Scientist: The target is the C-terminal winged helix domain of RuvB, and the binder is a nanobody.

Target sequence: MIDNRAYKLLKRIYKKGRLPLLEISQITGVDEAKQPSSITSALKREKFISIWDTDKVIDELGDREWGGYAITLEGRAYVEKRRRETRNFWVPYSITTLVALLSLVTSIAEHWGTIMSWFAS

Starting nanobody: QVQLAESGGGLVQPGGSLRLSCSASGGSLSKYAVGWYRQAPGKQRELVASIYSGSTGYTNYADSVKGRFTISRDNVEKRVYLEMNNLKPEDTAVYYCNAFYPDEDYWGQGTQVTVSS

Modelled complex:
Amino acid sequence: MIDNRAYKLLKRIYKKGRLPLLEISQITGVDEAKQPSSITSALKREKFISIWDTDKVIDELGDREWGGYAITLEGRAYVEKRRRETRNFWVPYSITTLVALLSLVTSIAEHWGTIMSWFAS
Amino acid sequence: QVQLAESGGGLVQPGGSLRLSCSASGGSLSKYAVGWYRQAPGKQRELVASIYSGSTGYTNYADSVKGRFTISRDNVEKRVYLEMNNLKPEDTAVYYCNAFYPDEDYWGQGTQVTVSS
């Protein structure tokens, strides 16, 4: 389980599949190249994001440029599960609220004629 | 295993200039985000300047050194430099090179910079 701030960052990465370090730093308010924020650390600890290196080879050893972070299959599954859990919580609540509102409207309609007859005289 | 070496420190008069250099043995600095940190006696280590991995070249500076210090990366020599201009006595500290990549965090042993008349 991750907190809402980490989930917000994870959703941003989910949307694009990956994000550059500069953009992640702007979201977290911490220079991620200096040290990872608590948010980024939590996502790495849960294995929801992984290191993303660009296709650009930058030295003779074959190292690639560190671009930022990418979402993992586990991270995608987590976002999709949490969206389903949010929907599954609110859909029954919405149905109950609509039924309650319909019942209220029906009750008012059934009694409105009686209530209004009191004033007609 | 990467080992970092700093060089270019020394004694300089106020208003003077120094150029610090950071190099790596056992690898290269190209994939790392590289930062220069400093620590004066009795104070906590603070970030002075950083430069992102590769050719993007994004840099960040502490407010106290903006306009006076410049961090740069030399792809040919595979070094990272800190050019320090208009040095002040409060810049006196041990300066450390840091190379950062997730799960890899390397520090040099430091180089002394002393600004004194």

What is the site like?

Colleague: It spans helices, strands and loops, mixing charged and hydrophobic side chains. Every verdict on binding here comes from predicted structures, and nothing is measured. Numbering runs sequentially along each chain, with no antibody scheme. Each round mutates the incumbent, the best design so far, and only an improvement is carried forward.

Scientist: What happens with Y58H in CDR2 and D103N in CDR3?

Colleague: The pair ranks worse. The mutations shrink an aromatic ring and remove a negative charge, but neither the start nor the variant settles into a reliable pose, so contacts can't explain it.

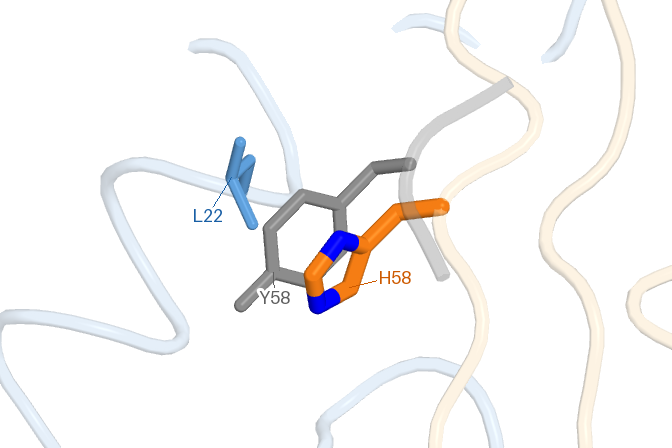
Y58H beside target Leu22, with the old side chain gray, the new one orange and target residues blue. In every panel, a dashed line is a polar contact in that particular model; the text counts only contacts that most of the models share.

Scientist: And F100Y, in CDR3?

Colleague: It ranks better and becomes the incumbent. A credible pose now appears, with binder Tyr100 against target Ala33, Lys34, Pro36 and Trp66. Tyrosine adds only a hydroxyl, so I infer that a ring with a polar tip suits this partly polar patch.

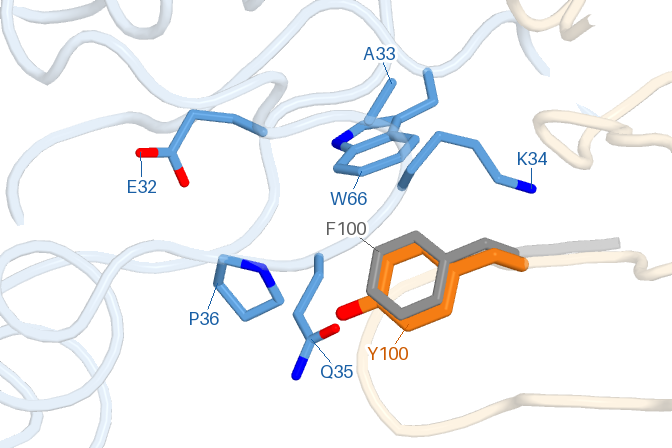
F100Y with target Ala33, Lys34, Pro36 and Trp66.

Scientist: How about S30R with A33Y, both in CDR1?

Colleague: Predicted affinity decreases sharply. Binder Ser30 lies against target Ile58 and Asp59, and binder Ala33 against the target's own Ala33. With both enlarged, no dependable pose remains. Crowding is plausible at either position.

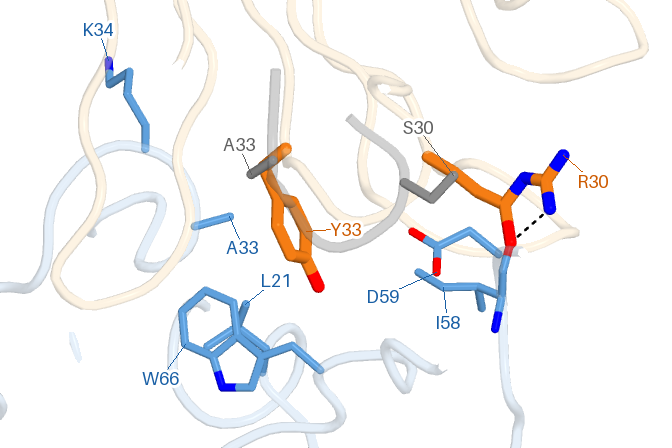
S30R and A33Y with target Ala33, Ile58 and Asp59.

Scientist: What of S30D and G35V in CDR1, plus S55R in CDR2?

Colleague: They rank far worse, and the pose becomes uncertain. Binder Ser55 hydrogen-bonds to target Lys56, so arginine there could meet a like charge, as could binder Asp30 near target Asp59. Binder Gly35 has no consistent contact to lose. No single culprit stands out.

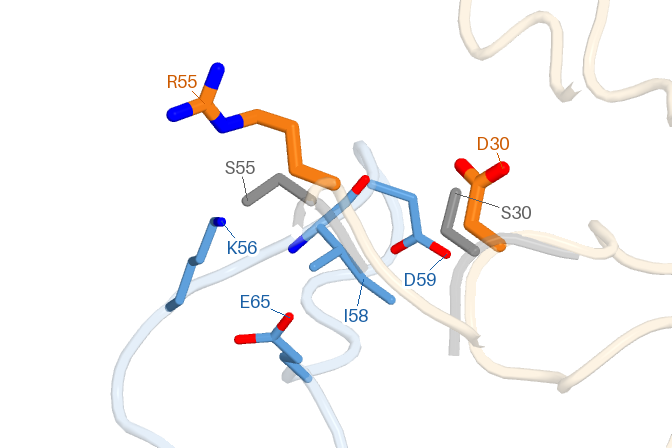
S55R and S30D with target Lys56, Ile58 and Asp59.

Scientist: Suppose we take Y52S in CDR2 with Y100L.

Colleague: That is predicted to destabilize the complex severely, leaving no clear pose. Binder Tyr52 hydrogen-bonds to target Asp31 and touches target Ala33, while binder Tyr100 covers its four-residue patch. Serine probably lacks the reach and leucine the flat face, though their effects can't be separated.

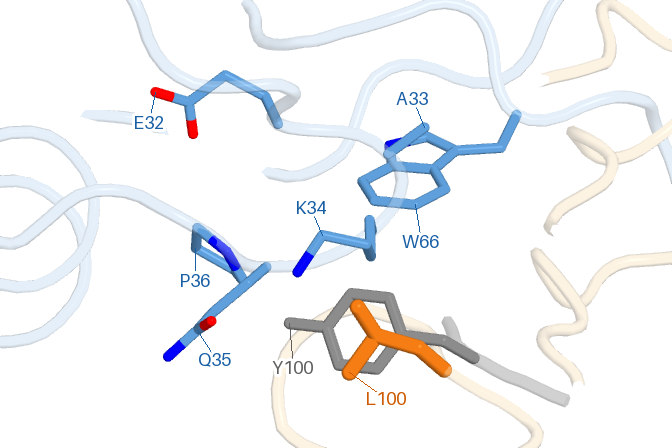
Y100L with target Ala33, Lys34, Pro36 and Trp66.

Scientist: And L29I in CDR1, with Y52T and T56S in CDR2?

Colleague: This set badly underperforms in silico and has no trustworthy pose. Binder Leu29 and Thr56 make no stable target contacts in the incumbent. That leaves the loss of binder Tyr52 as my suspect, since threonine is probably too short to reach target Asp31.

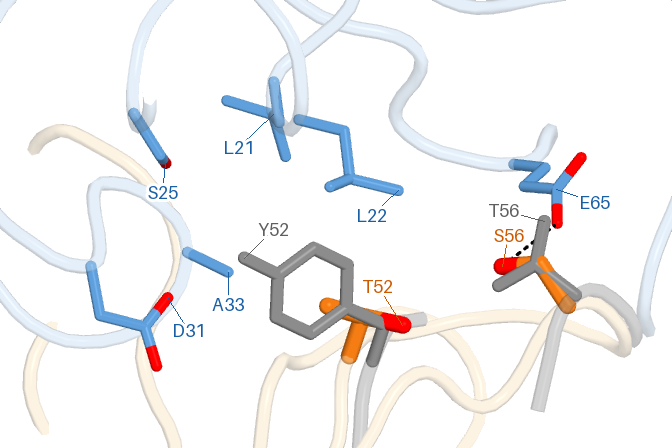
Y52T and T56S with target Asp31, Ala33 and Glu65.

Scientist: What does N98Q do in CDR3?

Colleague: It ranks about the same, so the incumbent stays. Binder Asn98 only grazes target Lys34, whereas the longer glutamine hydrogen-bonds to its backbone, and binder Tyr100 picks up target Gln35. A new hydrogen bond may merely replace one with water.

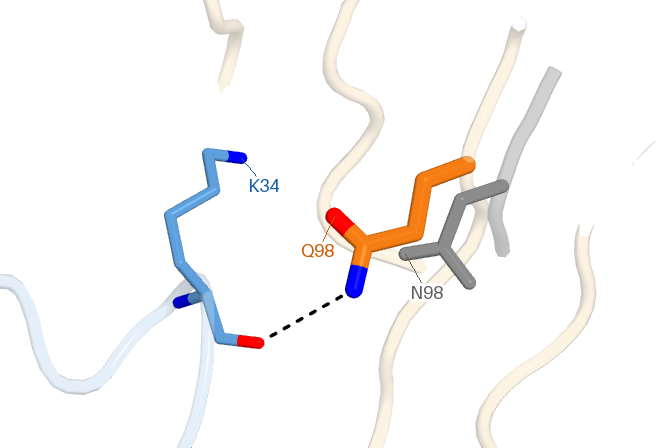
N98Q with target Lys34.

Scientist: And V34L, in CDR1?

Colleague: Predicted affinity decreases steeply. Binder Val34 has no regular target contact, yet with leucine the pose is lost, so the interface doesn't explain this. The position usually faces a nanobody's core, where a larger side chain might shift the loop.

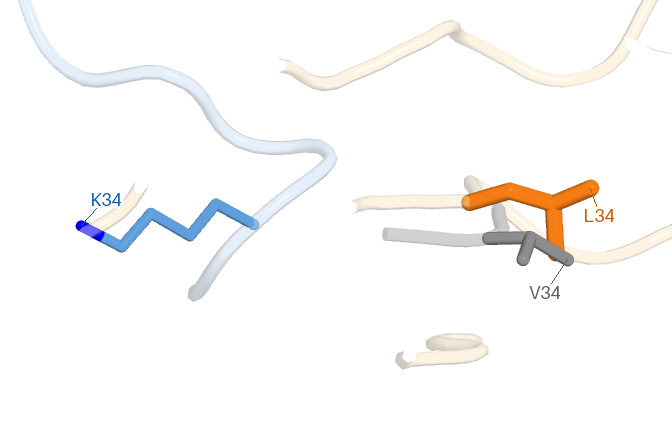
V34L with target Lys34.

Scientist: Then G35N, Y58W and D103N together?

Colleague: They are predicted to diminish binding greatly, and no convincing pose emerges. Binder Tyr58 rests on target Leu22, and binder Asp103 forms a salt bridge with target Lys44 that neutral asparagine cannot make. That loss could matter, as could the added bulk at binder positions 35 and 58.

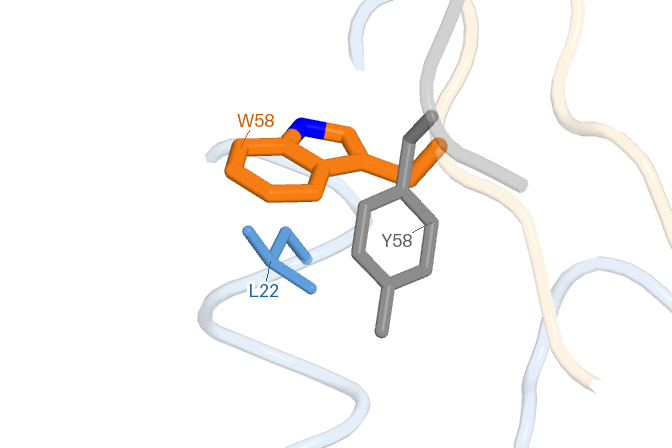
Y58W with target Leu22.

Scientist: How do S30M and A33W fare?

Colleague: They rank much worse, again without a reliable pose. Two small residues, one against target Ile58 and Asp59 and the other against target Ala33, become large and hydrophobic. I suspect CDR1 lies too close to the target for that much bulk.

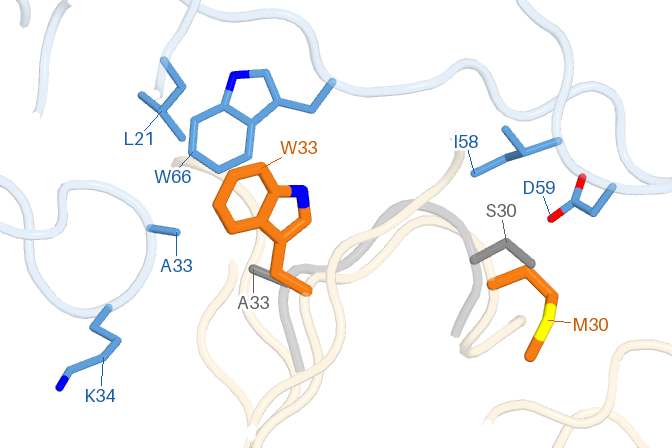
A33W and S30M with target Ala33, Ile58 and Asp59.

Scientist: What about S28Y and A33S, both in CDR1?

Colleague: The pair outperforms the incumbent in silico and replaces it. Binder Ser28 has a hydrogen bond to target Asp59, whereas Tyr28 spreads across target Asp59, Glu60 and Leu61. Binder Ser33 still touches target Ala33 and adds a hydrogen bond to its backbone, at little cost in size. Either mutation or both could account for the gain.

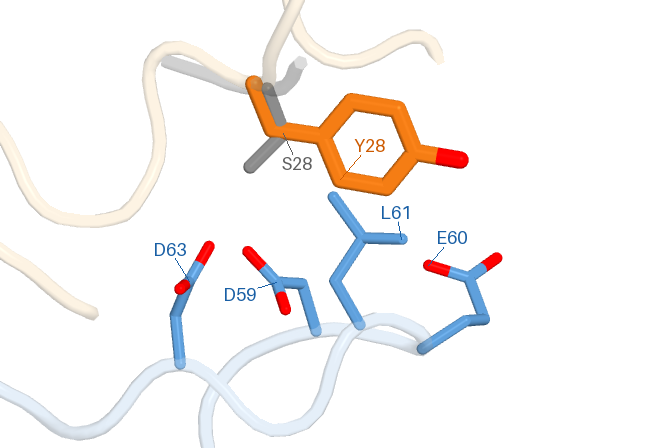
S28Y with target Asp59, Glu60 and Leu61.

Scientist: And L29I, Y58H and, in CDR3, P102W?

Colleague: They are predicted to boost binding, so all three enter the incumbent. Binder Pro102 touches target Ile51, Trp66 and Tyr69. Trp102 instead lies against target Lys44, Ser50, Ile51 and Tyr69, and its backbone hydrogen-bonds to that lysine. Binder Ser33 also gains target Trp66, and binder Tyr101 gains target Asp53.

Binder Ile29 stays off the target, and His58 keeps the tyrosine's contact with target Leu22. The broad tryptophan ring therefore looks like the main contributor, but it isn't tested alone. The other two also appear in earlier losing sets, which shows how little a group's result says about each member.

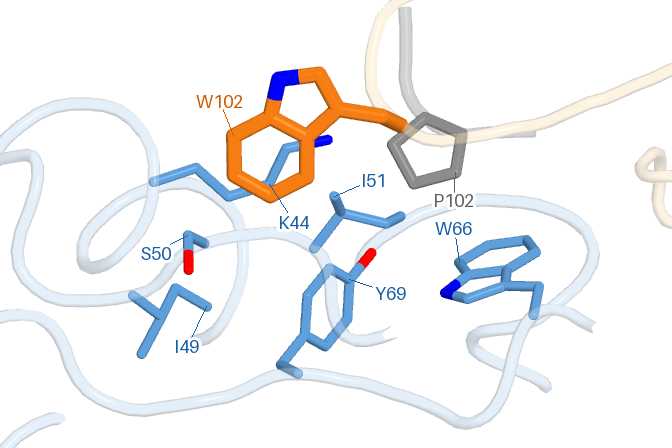
P102W with target Lys44, Ser50, Ile51 and Tyr69.

Scientist: What does S55T do?

Colleague: Predicted affinity is essentially unchanged, and serine stays. Threonine keeps the hydrogen bond to target Lys56, packs against it and adds hydrogen bonds to target Glu65, while binder Ser30 loses target Asp59. Either small hydroxyl residue seems adequate.

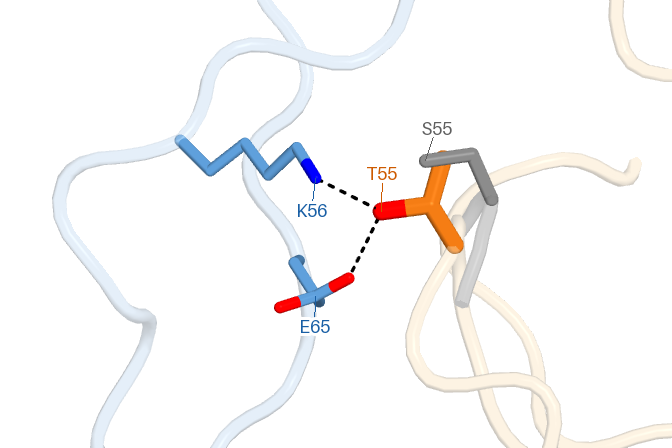
S55T with target Lys56 and Glu65.

Scientist: And Y100N?

Colleague: It is predicted to destabilize the complex substantially. Binder Tyr100 now covers target Ala33, Lys34, Gln35, Pro36 and Trp66, but asparagine offers only a hydrogen bond to Lys34. Binder Ser50 gains one to target Asp31, while binder Trp102 loses its bond to target Lys44 and binder Ser30 leaves target Asp59. Polarity apparently cannot stand in for the ring.

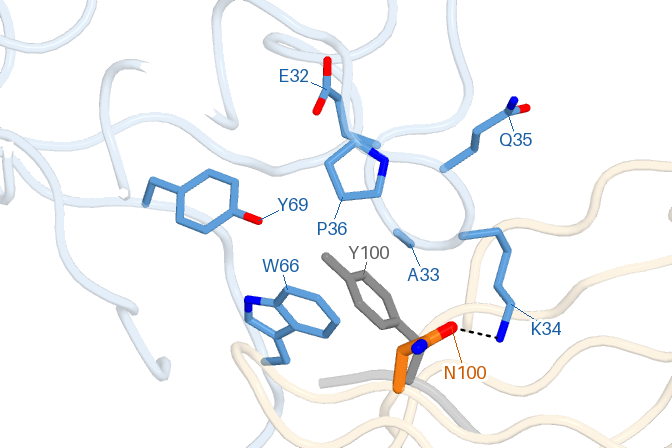
Y100N with target Ala33, Lys34, Gln35, Pro36 and Trp66.

Scientist: How about V34L and Y52W, with Y101L in CDR3?

Colleague: They underperform heavily in silico. Binder Trp52 keeps the tyrosine's contacts with target Leu21, Asp31 and Ala33 and adds Leu22. Binder Leu101 still touches target Ile51 and Trp66 but loses the tyrosine's packing and hydrogen bond with Asp53. Elsewhere, binder Ser30 and Ser50 gain hydrogen bonds, but binder Ser33 and Ser53 leave target Trp66, and binder His58 leaves target Leu22. Binder position 34 only brushes target Lys34 either way, yet V34L does badly alone, so the other two needn't be responsible.

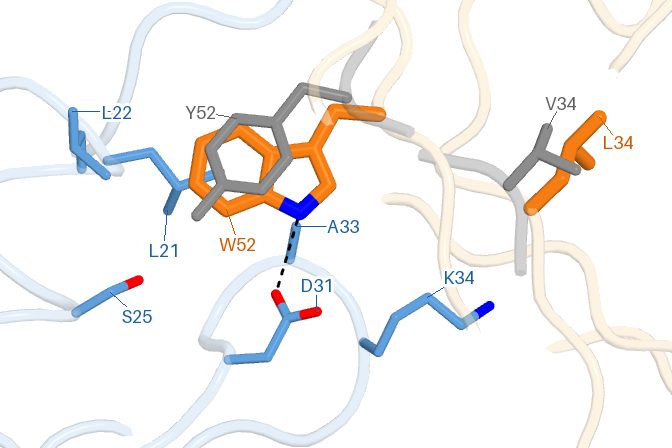
Y52W and V34L with target Leu21, Leu22, Asp31, Ala33 and Lys34.

Scientist: What happens with S33M?

Colleague: Predicted affinity decreases by a wide margin. Methionine keeps contact with target Ala33 and Trp66 and reaches Leu21, but gives up the serine's hydrogen bonds to target Ala33 and Lys34. Binder Tyr52 also loses its bond to target Asp31, and binder Ser30 its contact with target Asp59. Together with the tyrosine and tryptophan variants, this suggests that bulk here disturbs a close fit.

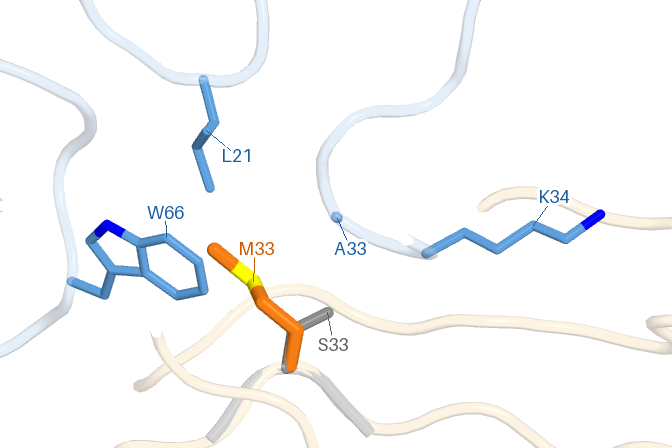
S33M with target Leu21, Ala33, Lys34 and Trp66.

Scientist: And G35L?

Colleague: It ranks worse. Binder Gly35 hardly meets target Lys34, whereas leucine presses against it and binder Ser50 loses that contact. Glycine may leave room for the lysine, which would also fit the losing sets containing valine or asparagine here.

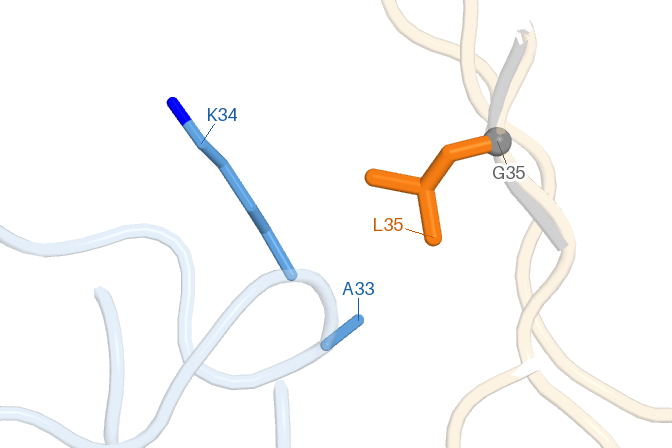
G35L with target Ala33 and Lys34.

Scientist: What of Y28N, Y100R and Y101F?

Colleague: They are predicted to diminish binding drastically, and the pose is no longer dependable. Binder Tyr28, which now also hydrogen-bonds to target Glu60, loses its ring. Binder Tyr100 becomes a positive charge near target Lys34, and binder Tyr101 loses the hydroxyl suited to target Asp53. Any of these could contribute.

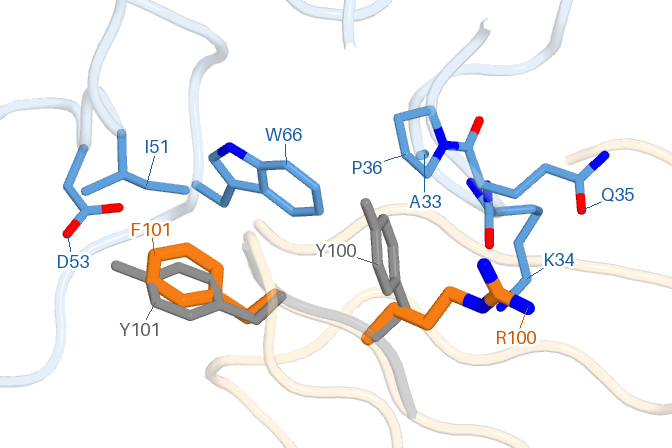
Y100R and Y101F laid onto the incumbent's pose, with target Lys34, Pro36, Asp53 and Trp66.

Scientist: And Y101F with D103Y?

Colleague: The pair ranks far worse. Binder Phe101 stays on target Ile51 and Trp66 but loses Asp53. Binder Tyr103 lies against target Lys44 without the aspartate's salt bridge, and binder Ser30 loses target Asp59. Packing seems a poor substitute for these polar links, though their separate worth is unknown.

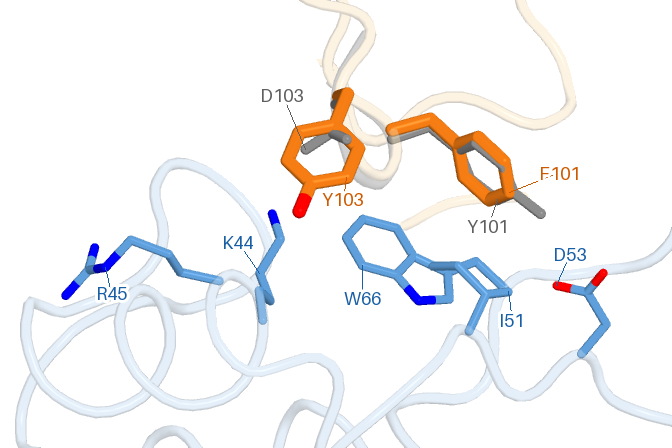
Y101F and D103Y with target Lys44, Ile51, Asp53 and Trp66.

Scientist: Which design comes out best overall?

Colleague: The one carrying S28Y, L29I, A33S, Y58H, F100Y and P102W. It ranks far better than the start, although its predicted interface is only moderately confident.

Final nanobody: QVQLAESGGGLVQPGGSLRLSCSASGGYISKYSVGWYRQAPGKQRELVASIYSGSTGHTNYADSVKGRFTISRDNVEKRVYLEMNNLKPEDTAVYYCNAYYWDEDYWGQGTQVTVSS

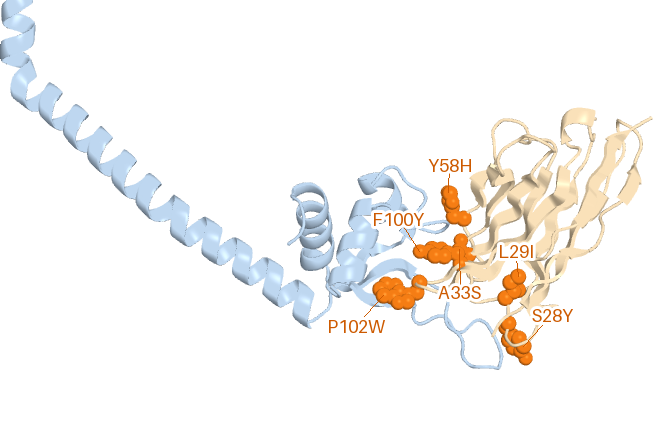
The final complex, with the target pale blue, the binder pale orange and side chains that differ from the start as orange spheres.

Scientist: So what does this target want from a binder?

Colleague: The predictions favor an aromatic CDR3, with binder Tyr100 over target Ala33 through Pro36 and Trp66, binder Tyr101 reaching target Asp53, and binder Trp102 against target Ile51 and Tyr69. Beside them, an acidic residue at binder position 103 pairs with target Lys44. They also favor binder Tyr28 on the target's Asp59 to Leu61 loop, and a large hydrogen-bonding ring at binder position 52 for target Asp31. Of these, only Tyr100 is supported by single mutations.

On the binder, they favor a small residue at 33, valine at 34, glycine at 35 and, less certainly, serine at 30, with serine or threonine at 55. They argue against adding bulk at positions 33 to 35, removing the ring at 100, or giving up the polar links to target Asp31, Lys44 and Asp53 in exchange for packing.